# Side-chain substitutions in a nanobody against a YgjP-like protein

The starting design is a 116-residue nanobody (VHH), modelled against a helical surface and an adjoining loop of a YgjP-like metallopeptidase domain-containing protein from Eubacteriales. Every structure and binding outcome here is a computational prediction, and none comes from an experiment.

Target sequence: MLRARAKRELPARVAAYAAAMGVTPAGVRITSARTRFGSCNARNSLCFSCYLMANAQPAIDYVIVHELAHIRHKNHSAAFWAEVAKVFPDYRTRRAMLFMPALEKETM

Starting nanobody: EVQLQASGGGLVQAGGSLRLSCAASRSLSDFVYMGWYRQAPGKQRELVASIFISGARSYPDSVKGRFAISRDNAENTVYLQMNSLKPEDTAVYYCNTIGYNGRQFWGQGTQVTVSS

The two are predicted to dock like this:
């Protein structure tokens, strides 16, 4: 359910923010990672955890923009946060909304 | 489908002002981004103002302090207020929107000519 939603919804949303930010990711993959919501590697390929989809849309969009900003800055410098703030000046509020859902048991 | 109608261009003397309008055929809430771009003959198209759905605005240094982007959600219209115009601002101005599905839409250009 979360994985299917992520695969259906995230690629298009990433493309929208990428176009708006003037960056081009090399690719978008969905994972089941529980250690982080997203990543950007040195080749500008993005990964997003399907567990991101359990969050409110403003938080989901923040993670998208966070990873896209890594195309320009492979660190968390002031310049990186300036890129994020160009899209979401309220990024701290959005980040604070994030949560990693608890592991679901099949008996549910 | 999205239609964008840009208007408000014209001839103005240096130091003057113009206000461009971009009317969208649907709610502005359908877009993650709206931008104004310009292109002078023989030059690449350049961004001059942008506004994200969040309300965050951005401008390049060449127009910062002189141009202001705004929107009227009730009229589905985005504006570009251009003040202290210079001959270097002479260009065709285009509006652009990006939907949440990544599709981009462009308006017809409107000519701005600034005489010295």
């Amino acid at each position: 359910m979360l994985r299917a939603r992520a695969k259906r919804e995230l690629p298009a949303r990433v493309a929208a923010y990428a176009a708006a930010m003037g960056v081009t990711p090399a690719g978008v993959r969905i994972t089941s990672a529980r250690t982080r919501f997203g990543s950007c590697n040195a080749r500008n390929s993005l990964c997003f955890s399907c567990y991101l989809m359990a969050n409110a849309q403003p938080a989901i969009d923040y993670v998208i923009v966070h990873e896209l900003a890594h195309i320009r800055h492979k660190n968390h410098s002031a310049a990186f946060w300036a890129e994020v703030a160009k899209v979401f000046p309220d990024y701290r509020t959005r980040r604070a909304m994030l949560f990693m859902p608890a592991l679901e048991k099949e008996t549910m | 489908e999205v239609q964008l109608q840009a208007s408000g261009g014209g001839l103005v003397q240096a130091g003057g002002s113009l206000r461009l309008s971009c009317a969208a055929s649907r709610s502005l809430s359908d877009f993650v981004y709206m931008g104004w771009y310009r292109q002078a003959p023989g030059k690449q198209r350049e961004l001059v103002a942008s506004i994200f759905i969040s309300g965050a605005r951005s401008y390049p240094d060449s127009v910062k302090g002189r141009f202001a982007i705004s929107r009227d959600n009730a009229e589905n219209t985005v504006y570009l207020q251009m003040n202290s115009l210079k001959p270097e601002d002479t260009a065709v101005y285009y509006c652009n929107t990006i939907g949440y599905n990544g599709r981009q839409f462009w308006g017809q250009g409107t000519q701005v000519t600034v005489s010295s």

Numbering runs sequentially along each chain, without an antibody scheme. In CDR1, the binder's V32 lies against target A16 and Y17, and its Y33 against target A20. In CDR2, F52 bridges target A20 and V87, S54 hydrogen-bonds to the backbone of target V87 and touches F88, and A56 meets target P89. In CDR3, I98 covers target A16, A19 and A20, while Y100 rests on target R13.

All substitutions are in the binder. Each candidate is built from the incumbent, the best design so far, and compared with it.

## I98F

What happens when CDR3's I98 becomes phenylalanine? The candidate is predicted to bind far worse. Isoleucine fits against target A16, A19 and A20, whereas the phenylalanine version has no reliable placement. Alanines give a helix a shallow, nonpolar face, and a rigid ring may be too bulky for the space above it.

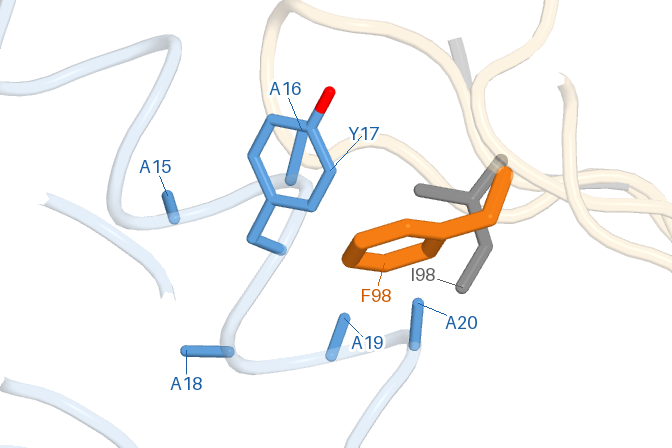
I98F is overlaid on the earlier pose near target A16, A19 and A20, with the old side chain gray, the new one orange and target residues blue. Here and below, any dashes link polar atoms that lie close in one sampled model; the text goes by what most predictions agree on, which may be fewer bonds.

## G99A and Y100F

How does CDR3 fare with G99A and Y100F? The pair comes out ahead in the prediction and becomes the incumbent. Position 99 only grazes target A16, before and after. F100 keeps the tyrosine's contact with target R13 and also reaches Y17. Losing the hydroxyl may let the ring settle against both, while alanine may stiffen the loop, so neither substitution can take sole credit.

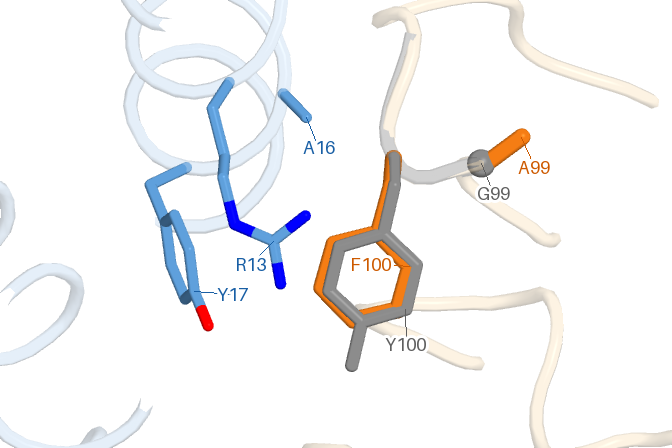
G99A and Y100F are shown with target R13, A16 and Y17.

## V32L and I98R

What follows from combining V32L and I98R? The candidate scores far below the incumbent. The original residues together cover target A16, Y17, A19 and A20, but their replacements yield no dependable pose. Arginine brings charge to a nonpolar patch and leucine adds bulk, and either could be responsible.

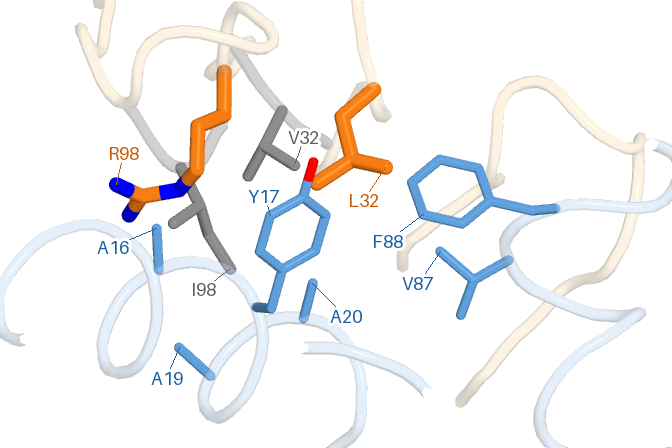
V32L and I98R appear beside target A16, Y17, A19 and A20.

## F52I and S54N

What do F52I and S54N do in CDR2? They are predicted to weaken binding greatly. The incumbent's ring spans target A20 and V87, and its serine bonds to the V87 backbone, but this candidate cannot be placed with confidence. Shorter reach at 52 or a larger polar group at 54 might explain it.

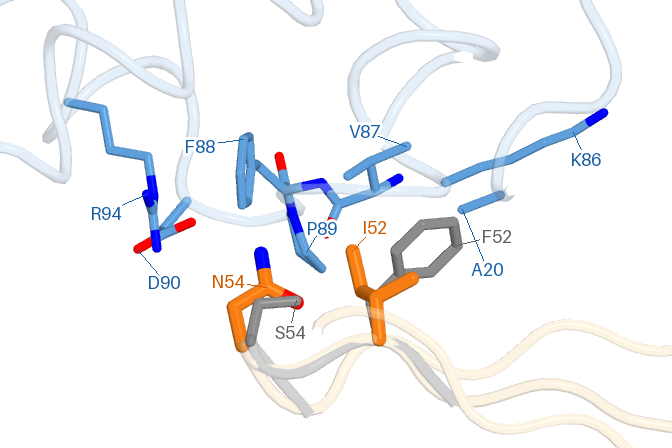
F52I and S54N are overlaid on the earlier pose near target A20, V87 and F88.

## F52A

What is the effect of F52A alone? It underperforms badly in silico, and no trustworthy pose emerges. A methyl group presumably cannot fill the space the ring occupies between target A20 and V87. Because this substitution stands alone, it shows that the prediction depends heavily on F52.

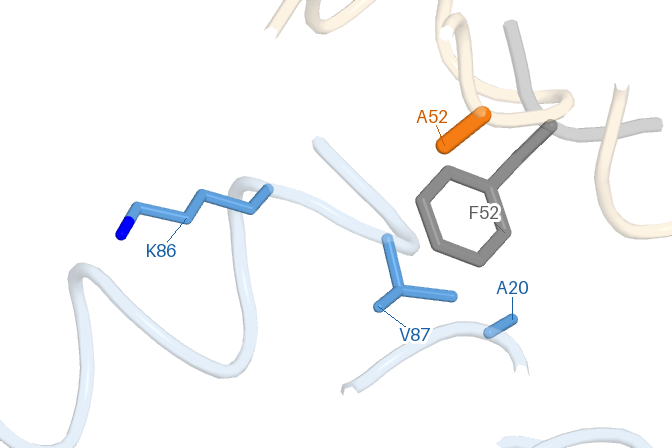
F52A is shown with target A20, K86 and V87.

## F100W and Q104Y

How do F100W and Q104Y compare with the incumbent? They come out far behind in the prediction. In CDR3, F100 lies against target R13 and Y17, while Q104 only brushes A19. With both enlarged, the binder's position becomes uncertain. Crowding is plausible, but it cannot be assigned to either site.

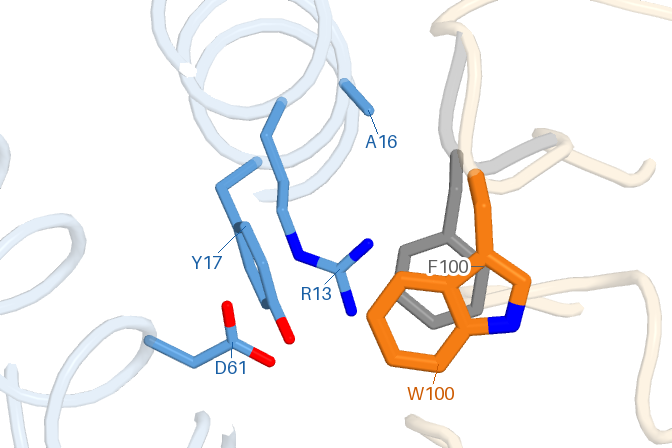
F100W is overlaid on the earlier pose near target R13, A16 and Y17.

## Y33M and F100L

What if two rings are replaced, through Y33M and F100L? Predicted binding is about the same, and the incumbent stays. M33 preserves the contact with target A20. L100 loses Y17 and only skims target A12, R13 and A16. Either both sites tolerate these nonpolar replacements, or a gain at one offsets a loss at the other.

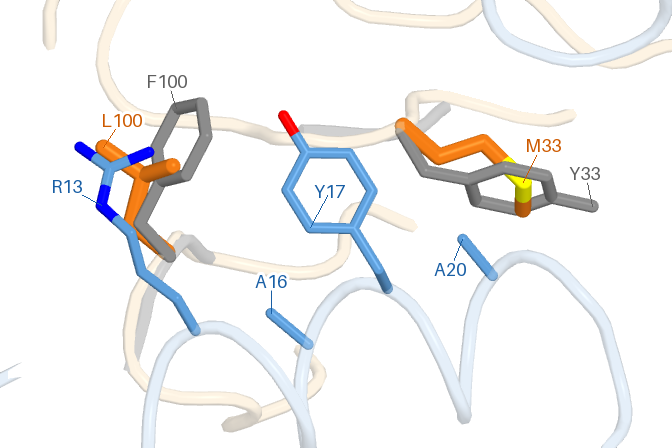
Y33M and F100L appear with target R13, A16, Y17 and A20.

## I98P

Where does I98P leave the design? It scores far below the incumbent. Isoleucine's fit over target A16, A19 and A20 gives way to an unresolved pose. Proline has less reach, lacks a backbone NH and restricts the chain, so it may disturb both the contact and the shape of CDR3.

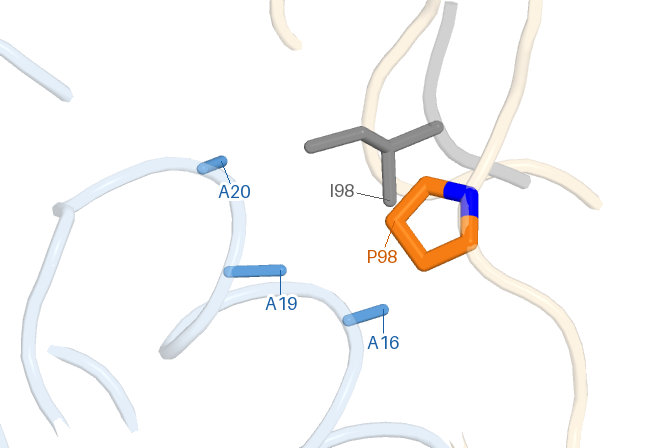
I98P is shown beside target A16, A19 and A20.

## G102A

What does the added methyl group of G102A do in CDR3? It is predicted to strengthen binding, and this candidate becomes the incumbent. Glycine merely grazes target A12, A15 and A16, whereas alanine sits firmly against A15 and A16. The methyl probably fills a small nonpolar gap, and it may also steady the loop.

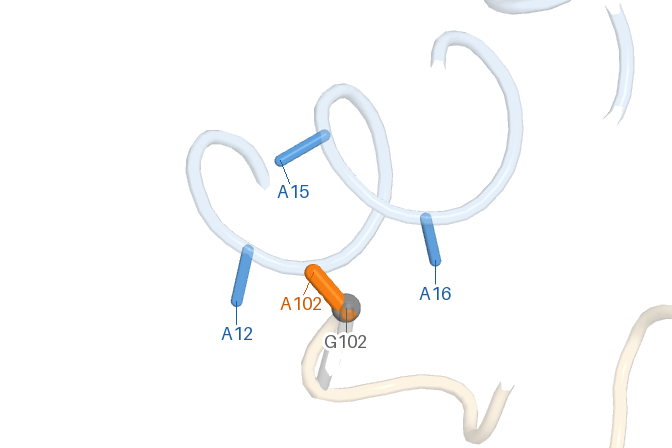
G102A appears with target A12, A15 and A16.

## F52A and S54Y

What results from pairing F52A with S54Y? The candidate is predicted to bind far worse. The incumbent's CDR2 contacts with target A20, V87 and F88 have no reliable counterpart in this model. F52A is already damaging alone, and a ring at 54 does not rescue it.

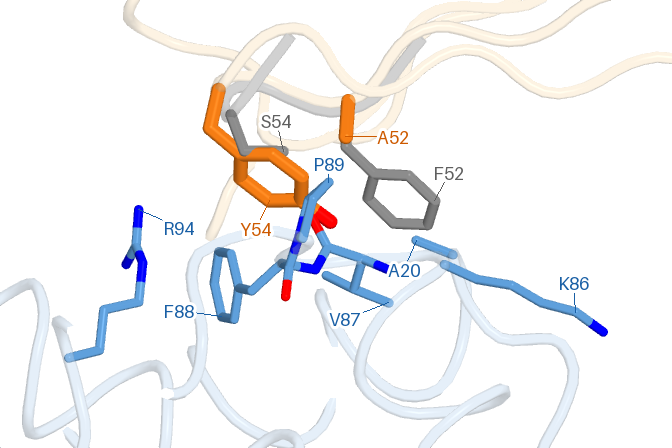
F52A and S54Y are overlaid on the earlier pose near target A20, V87, F88 and R94.

## F52Q

How does the interface respond to F52Q? The candidate falls far behind in the prediction and has no convincing pose. Glutamine is longer than alanine, but its flexible chain and polar amide seem a poor substitute for a broad hydrophobic ring between target A20 and V87.

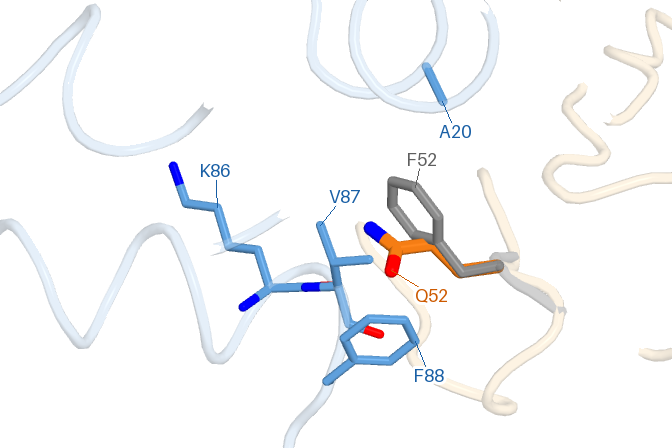
F52Q is shown with target A20, K86, V87 and F88.

## F100Y and A102G

What happens with F100Y and A102G, which restore two starting residues? The candidate scores far below the incumbent. Y100 keeps target R13 but loses Y17, and G102 returns to glancing contact with target A12, A15 and A16. A99 is still present, so it cannot sustain the gains alone, although the two reversions' shares of the loss are not separated.

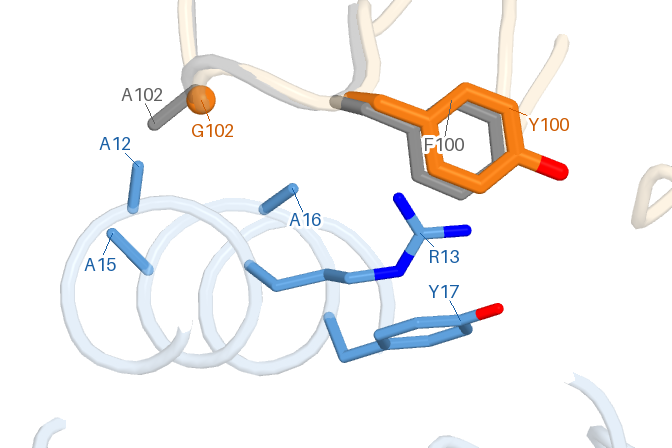
F100Y and A102G appear beside target R13, A15, A16 and Y17.

## S54I

What does S54I do beside the target's loop? It is predicted to weaken binding sharply. Isoleucine still touches target F88, but the hydrogen bond to the V87 backbone disappears. The binder's F100 also loses target Y17, which suggests that the branched side chain shifts the fit beyond its own site.

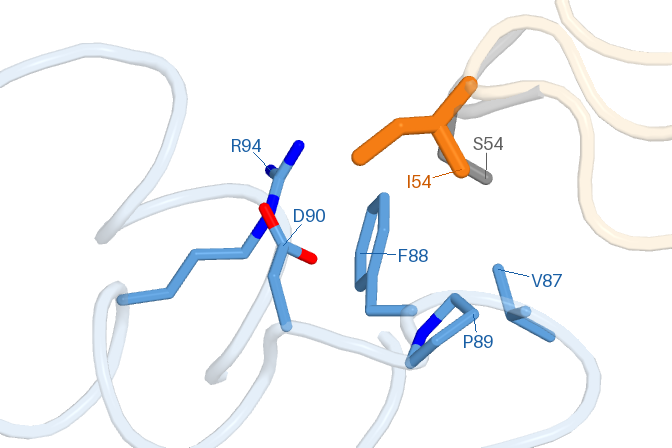
S54I is shown with target V87, F88 and P89.

## S54Y

How does S54Y fare by itself? It underperforms by a wide margin in silico. Tyrosine keeps contact with target F88 and reaches R94, yet it too forfeits the bond to the V87 backbone. Its hydroxyl lies much farther from the main chain than serine's, and the extra contact apparently does not compensate.

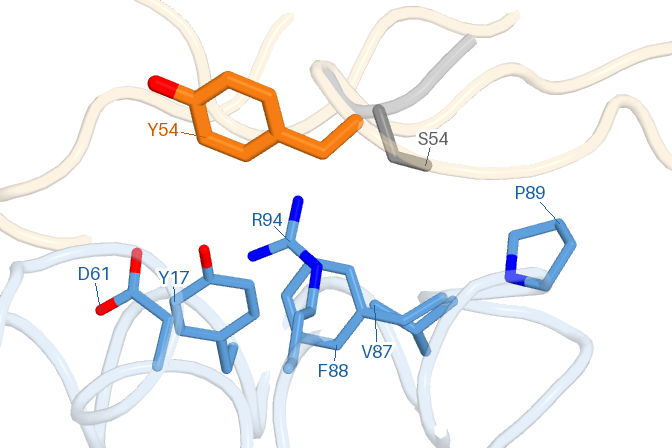
S54Y appears with target V87, F88 and R94.

## I98V

What comes of shortening I98 by one carbon, in I98V? The candidate is predicted to bind worse, though less drastically than with the other substitutions here. Valine retains target A16 and A19 but no longer reaches A20. Keeping a branched, nonpolar shape seems to preserve the pose, while isoleucine's extra length completes the fit.

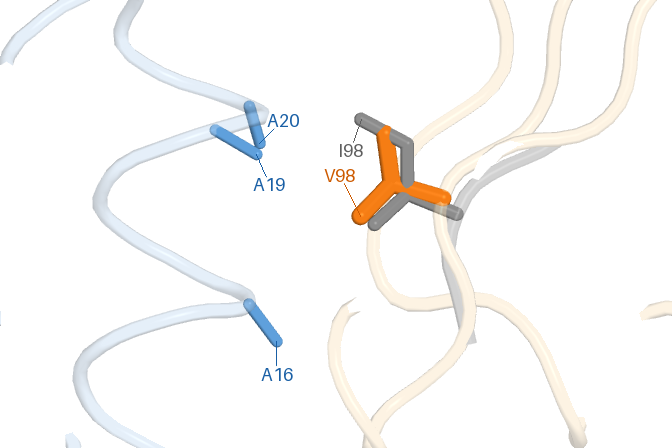
I98V is shown beside target A16, A19 and A20.

## Y33L and F52V

What is the outcome of Y33L with F52V? The pair comes out far behind in the prediction, with no credible pose. Both original rings touch target A20, and F52 also meets V87. The result agrees with the other replacements of F52, so it says little about leucine at 33.

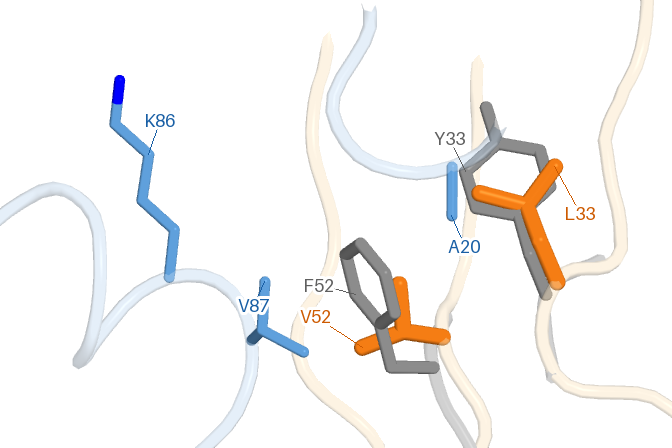
Y33L and F52V appear with target A20, K86 and V87.

## S54E and F100V

How do S54E and F100V affect the complex? The candidate scores far below the incumbent and adopts a different pose. E54 leaves target V87 and F88, forming a salt bridge with R13 but lying close to the like-charged D61. V100 loses its hold on target R13 and Y17 and just brushes A12. The new salt bridge apparently cannot offset the abandoned contacts and possible repulsion.

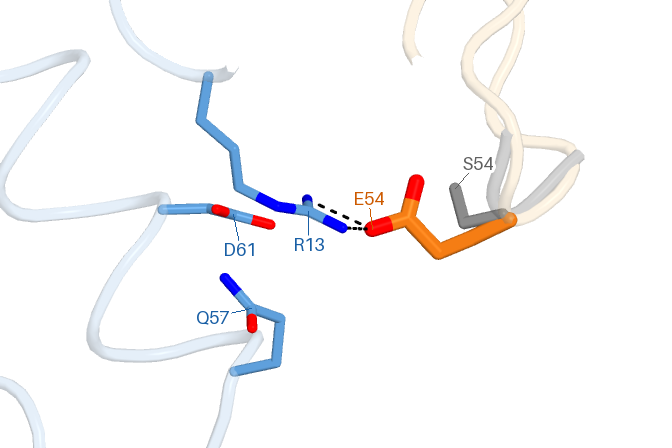
S54E is shown near target R13, Q57 and D61, with the old binder overlaid on the new pose.

## Y33W and S58N

What do Y33W and S58N bring? The candidate outperforms the incumbent in silico and replaces it. W33 keeps the contact with target A20, using a broader ring. In CDR2, S58 has no consistent partner, whereas N58 lies against target K86 and hydrogen-bonds to its backbone. That bond is an appealing explanation, but tryptophan may contribute too.

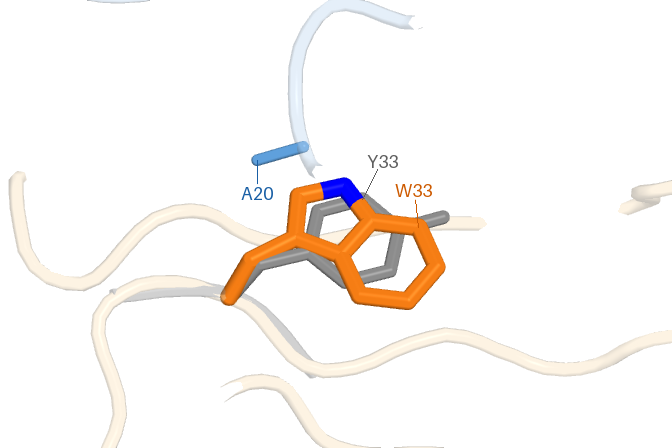
Y33W is shown with target A20.

## The resulting design

The best design overall carries Y33W, S58N, G99A, Y100F and G102A. It is predicted to bind far better than the starting nanobody, and its interface is modelled with confidence.

Final nanobody: EVQLQASGGGLVQAGGSLRLSCAASRSLSDFVWMGWYRQAPGKQRELVASIFISGARNYPDSVKGRFAISRDNAENTVYLQMNSLKPEDTAVYYCNTIAFNARQFWGQGTQVTVSS

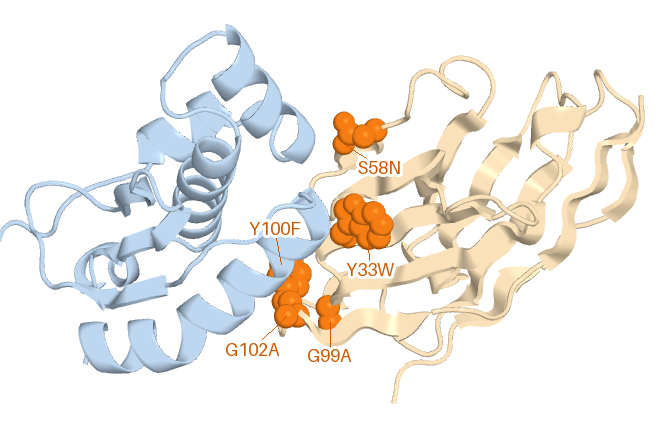
The whole final complex is shown with the target pale blue, the binder pale orange and the side chains that differ from the start as orange spheres.

## What this target wants from a binder

The predictions favor closely fitted nonpolar side chains over the target's alanine-rich helix. The binder's I98 covers A16, A19 and A20, and every replacement tried there fares worse. Its F52 bridges target A20, K86 and V87, and no candidate lacking that ring holds a reliable pose. A small methyl group at binder position 102 suits target A15 and A16.

Near the target's loop, the predictions favor compact polar residues that reach the backbone: S54 for target V87 and, on less direct evidence, N58 for K86. The binder's V32 and A56 supply further nonpolar contacts, though neither is tested alone.

Binder positions 33 and 100 appear more flexible. The best design has tryptophan against target A20 and phenylalanine against R13 and Y17, but methionine and leucine together are tolerated. The changes to avoid, according to the predictions, are shrinking F52 or making it polar, altering the size or shape of I98, returning 102 to glycine, and trading the hydrogen bond at 54 for bulk.